Antibody variants against a HEPN domain-containing protein

The target is a HEPN domain-containing protein from unclassified Roseateles.

Target sequence: MSVSSRNLFTLARSLSTSTDEATLRAAISRAYYAAYHRCLDWERQLPRRGSDTGVHGVHACLISRLESPHRHCSPLQAQRSKAIGKQLREQRDRRTFADYSIHGHLPRQFVSAQLTSTADLLKQCDQSNGSPRSGKRRTR

Starting antibody Fv, numbered sequentially along each chain: VH: QVKLQQSGAEFVKAGASVKLSCKTSGYTFTELNIHWVKQSPGQGLEWIGEIYAGKGKTNYNQKFKGKATLTVDKSSSTAYMHLNSLTSEDSAVYYCTSMLNLRVSWGQGTTVTVSS VL: DIELTQSPLSLPVSLGDQASISCTSSQSLQLSDDLALLHWYLQKPGQSPKLLIYTASRRASGVPDRFSGSGSGTDFTLKISRVEAADLGIYFCSQIHQYPWTFGGGTKLEIK

This is the structural model for those sequences.
Amino acid sequence: MSVSSRNLFTLARSLSTSTDEATLRAAISRAYYAAYHRCLDWERQLPRRGSDTGVHGVHACLISRLESPHRHCSPLQAQRSKAIGKQLREQRDRRTFADYSIHGHLPRQFVSAQLTSTADLLKQCDQSNGSPRSGKRRTR
Amino acid sequence: QVKLQQSGAEFVKAGASVKLSCKTSGYTFTELNIHWVKQSPGQGLEWIGEIYAGKGKTNYNQKFKGKATLTVDKSSSTAYMHLNSLTSEDSAVYYCTSMLNLRVSWGQGTTVTVSS
Amino acid sequence: DIELTQSPLSLPVSLGDQASISCTSSQSLQLSDDLALLHWYLQKPGQSPKLLIYTASRRASGVPDRFSGSGSGTDFTLKISRVEAADLGIYFCSQIHQYPWTFGGGTKLEIK
Repeated sequence: MSVSSRNLFTLARSLSTSTDEATLRAAISRAYYAAYHRCLDWERQLPRRGSDTGVHGVHACLISRLESPHRHCSPLQAQRSKAIGKQLREQRDRRTFADYSIHGHLPRQFVSAQLTSTADLLKQCDQSNGSPRSGKRRTR
Repeated sequence: QVKLQQSGAEFVKAGASVKLSCKTSGYTFTELNIHWVKQSPGQGLEWIGEIYAGKGKTNYNQKFKGKATLTVDKSSSTAYMHLNSLTSEDSAVYYCTSMLNLRVSWGQGTTVTVSS
Repeated sequence: DIELTQSPLSLPVSLGDQASISCTSSQSLQLSDDLALLHWYLQKPGQSPKLLIYTASRRASGVPDRFSGSGSGTDFTLKISRVEAADLGIYFCSQIHQYPWTFGGGTKLEIK
């Protein structure tokens, strides 16, 4: 069996209706991974990968590459890449807090912010294929 | 971003109580945690506690349990702090704060002056 | 409680100088390799604290790039590359790593 980014997000939404903090922390984590994997797929459609020089770890590297798009990207691709990277960084920060802040309380705003951000990011990644500059040939 | 507007200065006698307000805008109030911080003269910032505006759940610094009581009014998007049994040691500036995405916003502060 | 110790307590400068302020935590504030839950504020006379740097190194919206934060674990630094009159006031570090939230004692940046 396999899962899609949309399946991970559906799970996150289901978990987000809980009143249990551990379950809500899991919702944030599942939503982040939905966004992370969708961004990996979106990045593969760029003409070149961005820069992750001096960066370690697969999550940090992806964010760095998205925030530092290659010069061969069109102005629109570069703008979208930076916006997606910034959003993914904020989502990762919430996930890191949710997974590792054992001595803290989860800020309640994090659950709704994460779900909204993930939904928006998935939508942005889907729209990239329909742009005039997506790499598909136009006939008119 | 959250904007926080606090009530005006309070001049009260020792032994009295005061209720401070913090009105929020710019975000859904019921999703916020509202924190309160005391700044003593010439000093020192101390976290008093927090309240989750959605359900009214509180978490207090042990130093302020029994002194401060936090409440909310969802219909006005306003958080309140009640300080009881005031002494001169309670004379301070009191701030409300709230956090979005690890960024903390502060109200303008309310000065409480307690006279003997 | 996590104790934050700032140094120096007073930092006299001339306009245009570089300034450096230290904050040391009694416990690690690190959640991940690139996320430490330490913030820097500037408080001007008669005003509330204003967020300058969040999570050790990230500038808040509208903060000039002459402000930079660095450090990890227990040791953090705020630098101002060229001090302007608007930068004078009291600087605080604070942590949100665990309850209760705590604050450094402050560093007064003033004209010598």

All structures and outcomes here come from computation, not from measurement.

Step 1. Heavy-chain Y27W + light-chain S32F + L37D is predicted to bind far worse than the starting design. Originally, heavy-chain Y27 rests against target Q109, light-chain S32 grazes target T96, and light-chain L37 lies on target F97. The variant cannot be placed reliably, so its contacts are unknown. Putting a charge against the target's aromatic ring is a plausible cost, although the two bulkier side chains could also contribute.

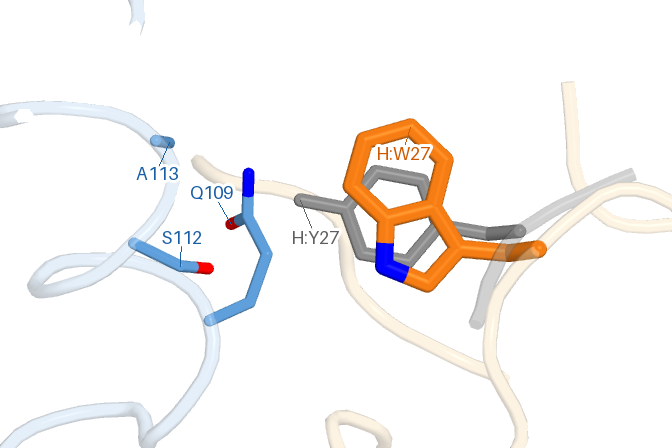
Heavy-chain Y27W is overlaid on the earlier pose near target Q109, S112 and A113, with the old side chain gray, the new one orange and target residues blue. These views use one predicted model apiece and draw its polar contacts as dashes; the text goes by what most predictions agree on, which may be fewer bonds.

Step 2. With heavy-chain K55H + L102E, predicted affinity falls sharply. Heavy-chain K55 only brushes target T19, whereas L102, in CDR-H3, sits against target F97 and F110. The variant's position is again uncertain. Glutamate is costly to strip of water and ill suited to phenylalanine neighbors, which makes L102E the likelier cause.

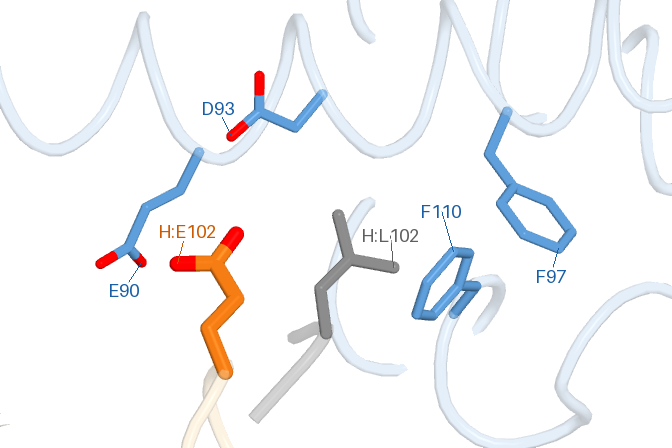
Heavy-chain L102E is overlaid on the earlier pose near target E90, D93, F97 and F110.

Step 3. Heavy-chain Y52I + L102M + light-chain L31F underperforms in silico by a wide margin. In the incumbent, still the starting design, heavy-chain Y52 leans on target R108 and L102 on the target's phenylalanines, while light-chain L31 nestles among target T96, F97, Y100 and S101. All the replacements are hydrophobic, yet no dependable binding geometry emerges. Shape may therefore matter as much as nonpolar character at one or more of these sites.

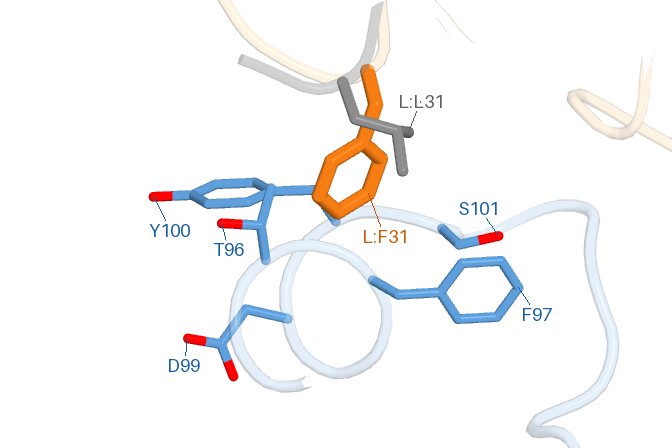
Light-chain L31F is overlaid on the earlier pose near target T96, F97, D99, Y100 and S101.

Step 4. For heavy-chain N33I + N101T, the predicted effect is strongly negative. Heavy-chain N33 normally hydrogen-bonds to the backbone of target R108, and N101 to target R94 and Q109. Isoleucine's side chain cannot form such bonds, and threonine has a shorter reach than asparagine. Losing these anchors could explain why the model finds no trustworthy arrangement.

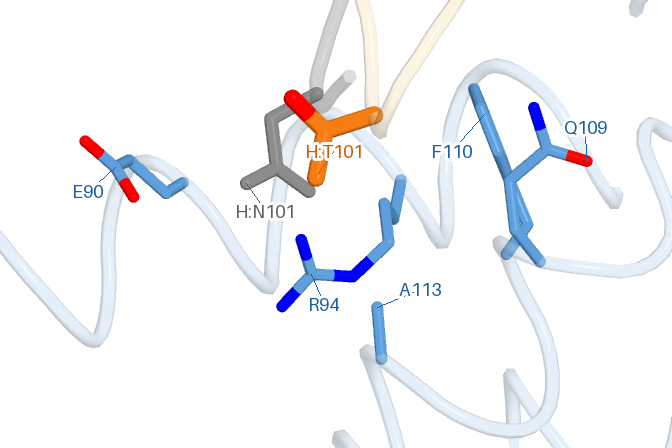
Heavy-chain N101T is shown with target E90, R94, Q109, F110 and A113.

Step 5. Predicted binding is improved by heavy-chain E31D + light-chain Y99M, and this variant becomes the incumbent. Like the glutamate before it, heavy-chain D31 makes a backbone-to-backbone hydrogen bond with target Q109 and also bonds to target S112. Light-chain M99 stays against target H105 but gives up the tyrosine's contact with target G104. A shorter acid may hold its bonds with less loss of flexibility, but the contacts do not clearly explain the gain or assign it to either mutation.

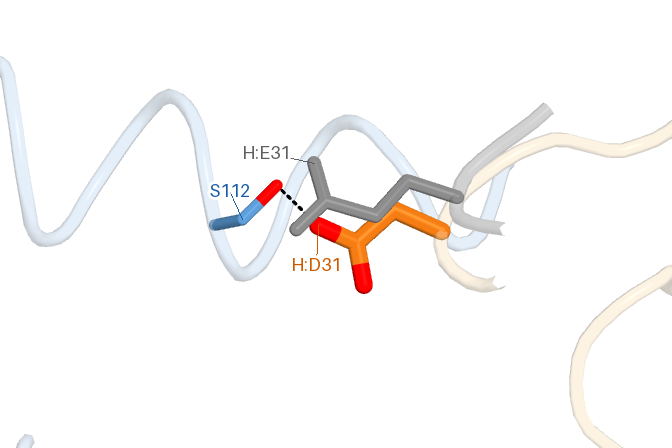
Heavy-chain E31D is shown with target S112.

Step 6. Heavy-chain Y27L + Y52W + light-chain L35R is predicted to bind worse than the new incumbent. There, heavy-chain Y27 hydrogen-bonds to target Q109 and S112, while leucine makes no lasting contact. Heavy-chain W52 still lies against target R108. Light-chain R35 trades leucine's packing against target D93 and T96 for a salt bridge to D93, but also brings its positive charge near target R92. Heavy-chain N101 loses its backbone hydrogen bond with target Q109 as well. The new bridge apparently fails to repay these costs.

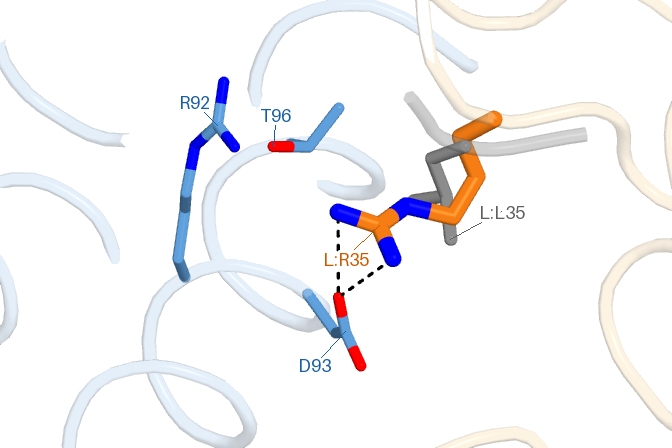
Light-chain L35R is shown with target R92, D93 and T96.

Step 7. With light-chain D34Y + L35G, predicted binding is reduced. Light-chain Y34 replaces a salt bridge to target R92 with packing along target R92, D93 and T96 and a hydrogen bond to D93. Glycine, having no side chain, makes no persistent contact where leucine did. Elsewhere, the backbone hydrogen bond with target Q109 passes from heavy-chain N101 to M99. The tyrosine's new contacts seem insufficient to offset the missing charge pair and leucine, and glycine may also loosen CDR-L1.

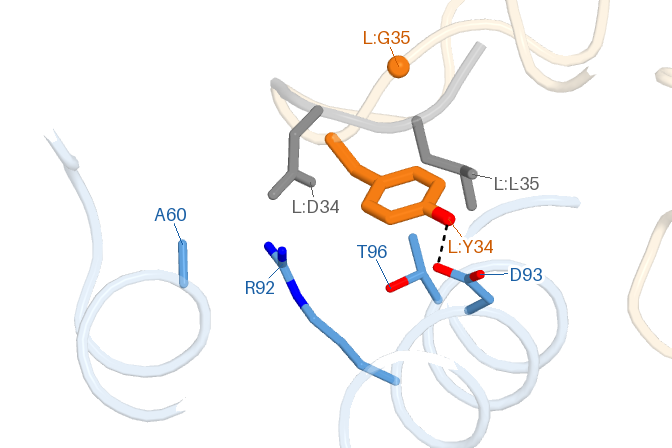
Light-chain D34Y + L35G is shown with target A60, R92, D93 and T96.

Step 8. Heavy-chain N101T, now alone, underperforms in silico. The asparagine's hydrogen bonds with target R94 and Q109 disappear, and threonine only skims target E90, R94 and F110. Heavy-chain N33, S98 and M99 pick up hydrogen bonds with target Q109, while Y27 loses its packing there. This single change supports a specific role for the asparagine amide, and suggests that N101T contributed to the decline in step 4.

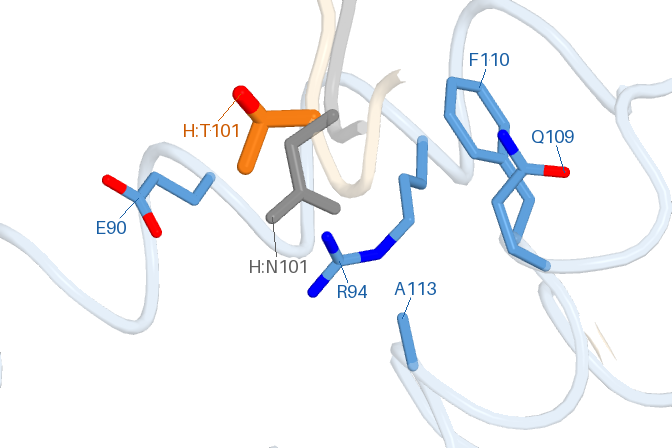
Heavy-chain N101T is shown among target E90, R94, Q109, F110 and A113.

Step 9. Predicted affinity falls with heavy-chain Y52L + M99I + light-chain L35F. Heavy-chain I99 keeps methionine's contact with target P107, and light-chain F35 keeps leucine's with target D93 and T96. The visible difference is heavy-chain L52, which meets target H105 instead of R108. An aromatic face is a good partner for arginine, so its removal may be the cost, though the other mutations could fit less well despite keeping their neighbors.

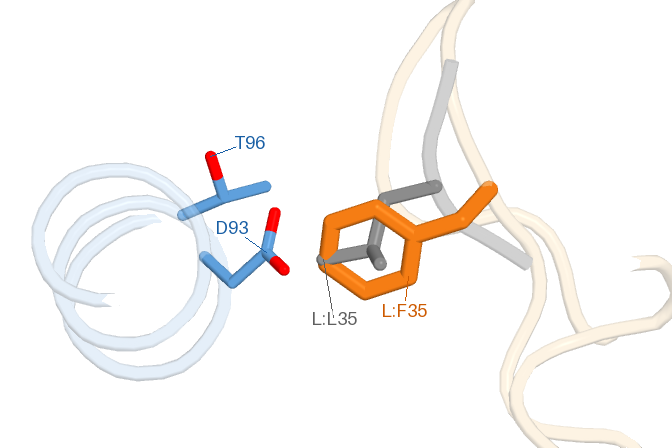
Light-chain L35F is shown with target D93 and T96.

Step 10. The predicted effect of heavy-chain N33L + light-chain R58Y is strongly negative. Heavy-chain L33 touches target P107 and forms a backbone hydrogen bond with target Q109, but the bond to the target R108 backbone is gone. Light-chain Y58 stays against target R89 and removes a like-charge repulsion there, at the price of the salt bridge to target D93. Hydrogen bonds around target Q109 also rearrange. Each mutation removes a polar anchor, and either loss could dominate.

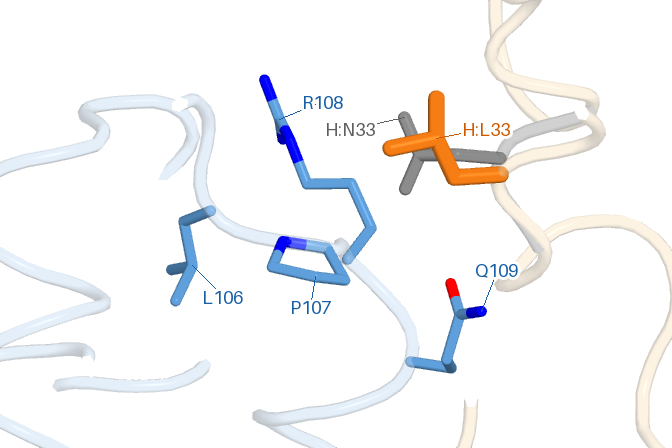
Heavy-chain N33L is shown with target L106, P107, R108 and Q109.

Step 11. Heavy-chain N33K + L100F is predicted to bind worse. Heavy-chain K33 hydrogen-bonds to the backbone of target L106 instead of R108, and lies alongside that arginine. Heavy-chain F100 rests on target Q109, as leucine did. Every replacement of heavy-chain N33 so far accompanies a decline, which suggests that the short amide suits this stretch of backbone, although none is tested alone.

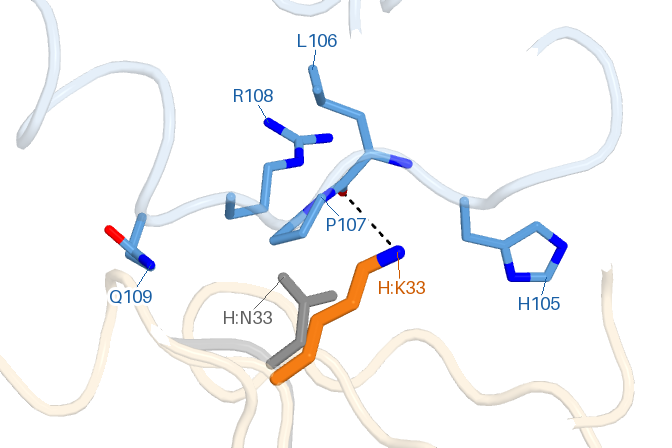
Heavy-chain N33K is shown with target H105, L106, P107, R108 and Q109.

Step 12. Heavy-chain L102F outperforms the incumbent in silico and replaces it. Phenylalanine retains leucine's contacts with target F97 and F110 and extends to target D93 and R94. Heavy-chain N101 also settles against target E90, although light-chain R58 comes near the like charge of target R92. The broad, rigid ring probably fills this partly aromatic pocket more completely. That reading is compatible with steps 2 and 3, whose glutamate and methionine offer no ring.

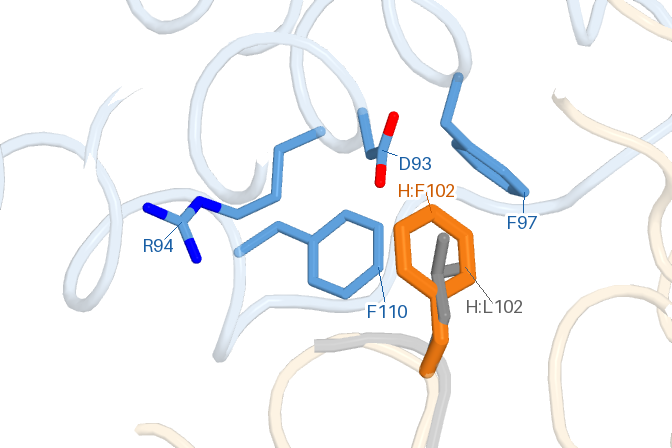
Heavy-chain L102F is shown with target D93, R94, F97 and F110.

Step 13. With light-chain L35E, predicted binding is greatly reduced. Leucine's packing against target D93 and T96 gives way to glancing contact with target R92, T96 and Y100, and the antibody shifts on the target. Across the interface, heavy-chain D31 leaves target Q109 and S112 for P107 and R108, and Y27 loses its hydrogen bond to target S112. Repulsion from target D93, together with the loss of nonpolar packing, plausibly drives the displacement.

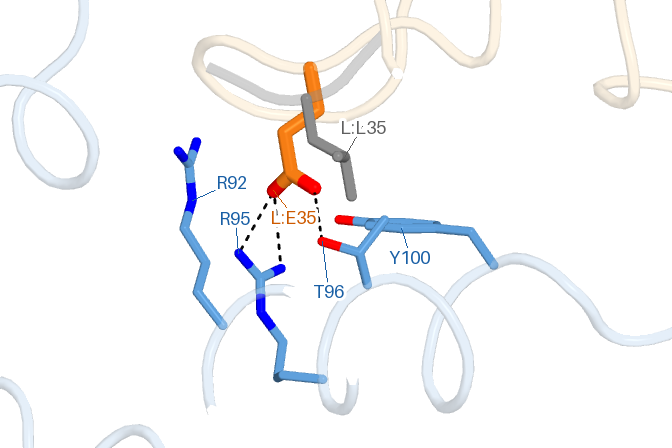
Light-chain L35E is shown with target R92, R95, T96 and Y100, the old binder overlaid on the new pose.

Step 14. Heavy-chain D31G + light-chain L37M lowers predicted affinity. Heavy-chain G31 is only loosely near target R108 and Q109, without the aspartate's hydrogen bonds to target Q109 and S112. Heavy-chain Y27 loses its bond to target Q109 too. Because light-chain M37 preserves the contact with target F97, the weakened CDR-H1 network is the more likely explanation.

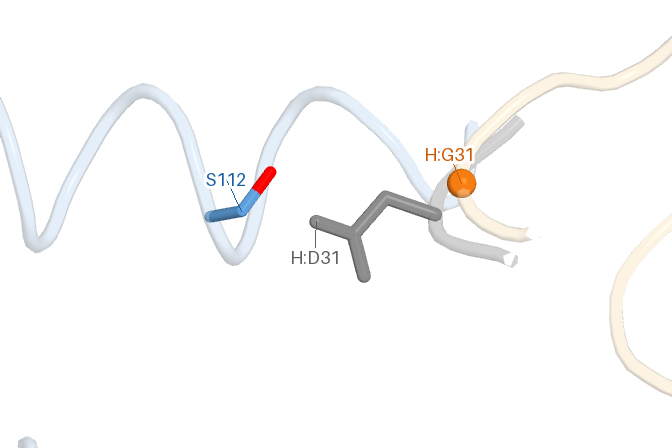
Heavy-chain D31G is shown with target S112.

Step 15. For light-chain S32L + H97T + M99F, the predicted effect is positive, and the variant becomes the incumbent. Light-chain S32 hardly reaches target T96, whereas leucine lies against target Y100. Light-chain T97, like the histidine, remains peripheral to target S101, H103 and G104, and F99 takes over methionine's contact with target H105. Some contacts vanish, including a hydrogen bond from heavy-chain E50 to target H105. Added nonpolar contact with the target tyrosine is a reasonable source of the gain, but the mutations are not separated.

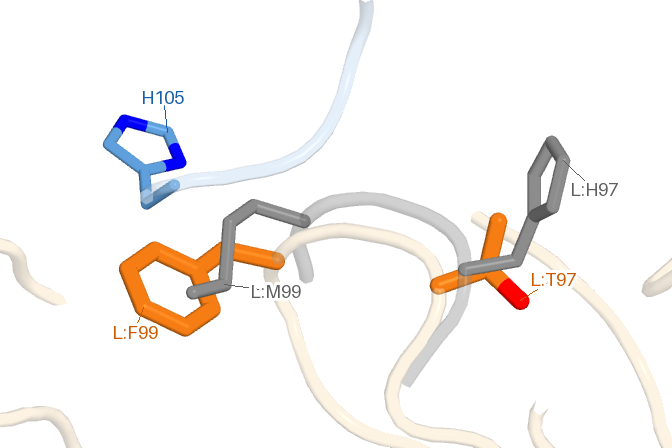
Light-chain H97T + M99F is shown with target H105.

The best design overall is that of step 15. Relative to the start, it carries heavy-chain E31D + L102F and light-chain S32L + H97T + Y99F. It is predicted to bind far better, with a confidently modelled interface.

Final sequence: VH: QVKLQQSGAEFVKAGASVKLSCKTSGYTFTDLNIHWVKQSPGQGLEWIGEIYAGKGKTNYNQKFKGKATLTVDKSSSTAYMHLNSLTSEDSAVYYCTSMLNFRVSWGQGTTVTVSS VL: DIELTQSPLSLPVSLGDQASISCTSSQSLQLLDDLALLHWYLQKPGQSPKLLIYTASRRASGVPDRFSGSGSGTDFTLKISRVEAADLGIYFCSQITQFPWTFGGGTKLEIK

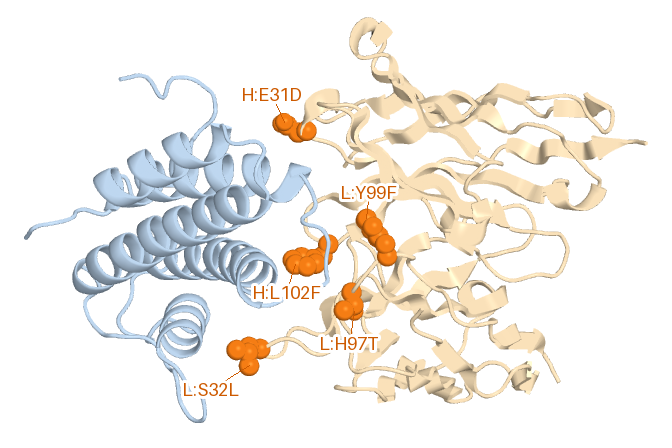
The final complex is shown with the target pale blue, the binder pale orange and side chains that differ from the start as orange spheres.

The predictions favor nonpolar cover over the target's aromatic residues. The clearest preference is phenylalanine at heavy-chain 102, against target F97 and F110. Leucines at light-chain 31, 32, 35 and 37 cover the surface from target D93 to S101, and light-chain F99 meets target H105.

They also favor keeping the polar anchors: heavy-chain N101 for target R94 and Q109, N33 for the target R108 backbone, and Y27 and D31 for target Q109 and S112. Heavy-chain Y52 lies against target R108. The final model has salt bridges from heavy-chain R103 to target E90, light-chain R58 to target D93, and light-chain D33 to target R95.

The changes most clearly disfavored are glutamate at light-chain 35 and threonine at heavy-chain 101, each tested alone. Combined mutations argue more tentatively against acids facing target F97, glycine in place of a contacting side chain, and nonpolar replacements for the hydrogen-bonding anchors.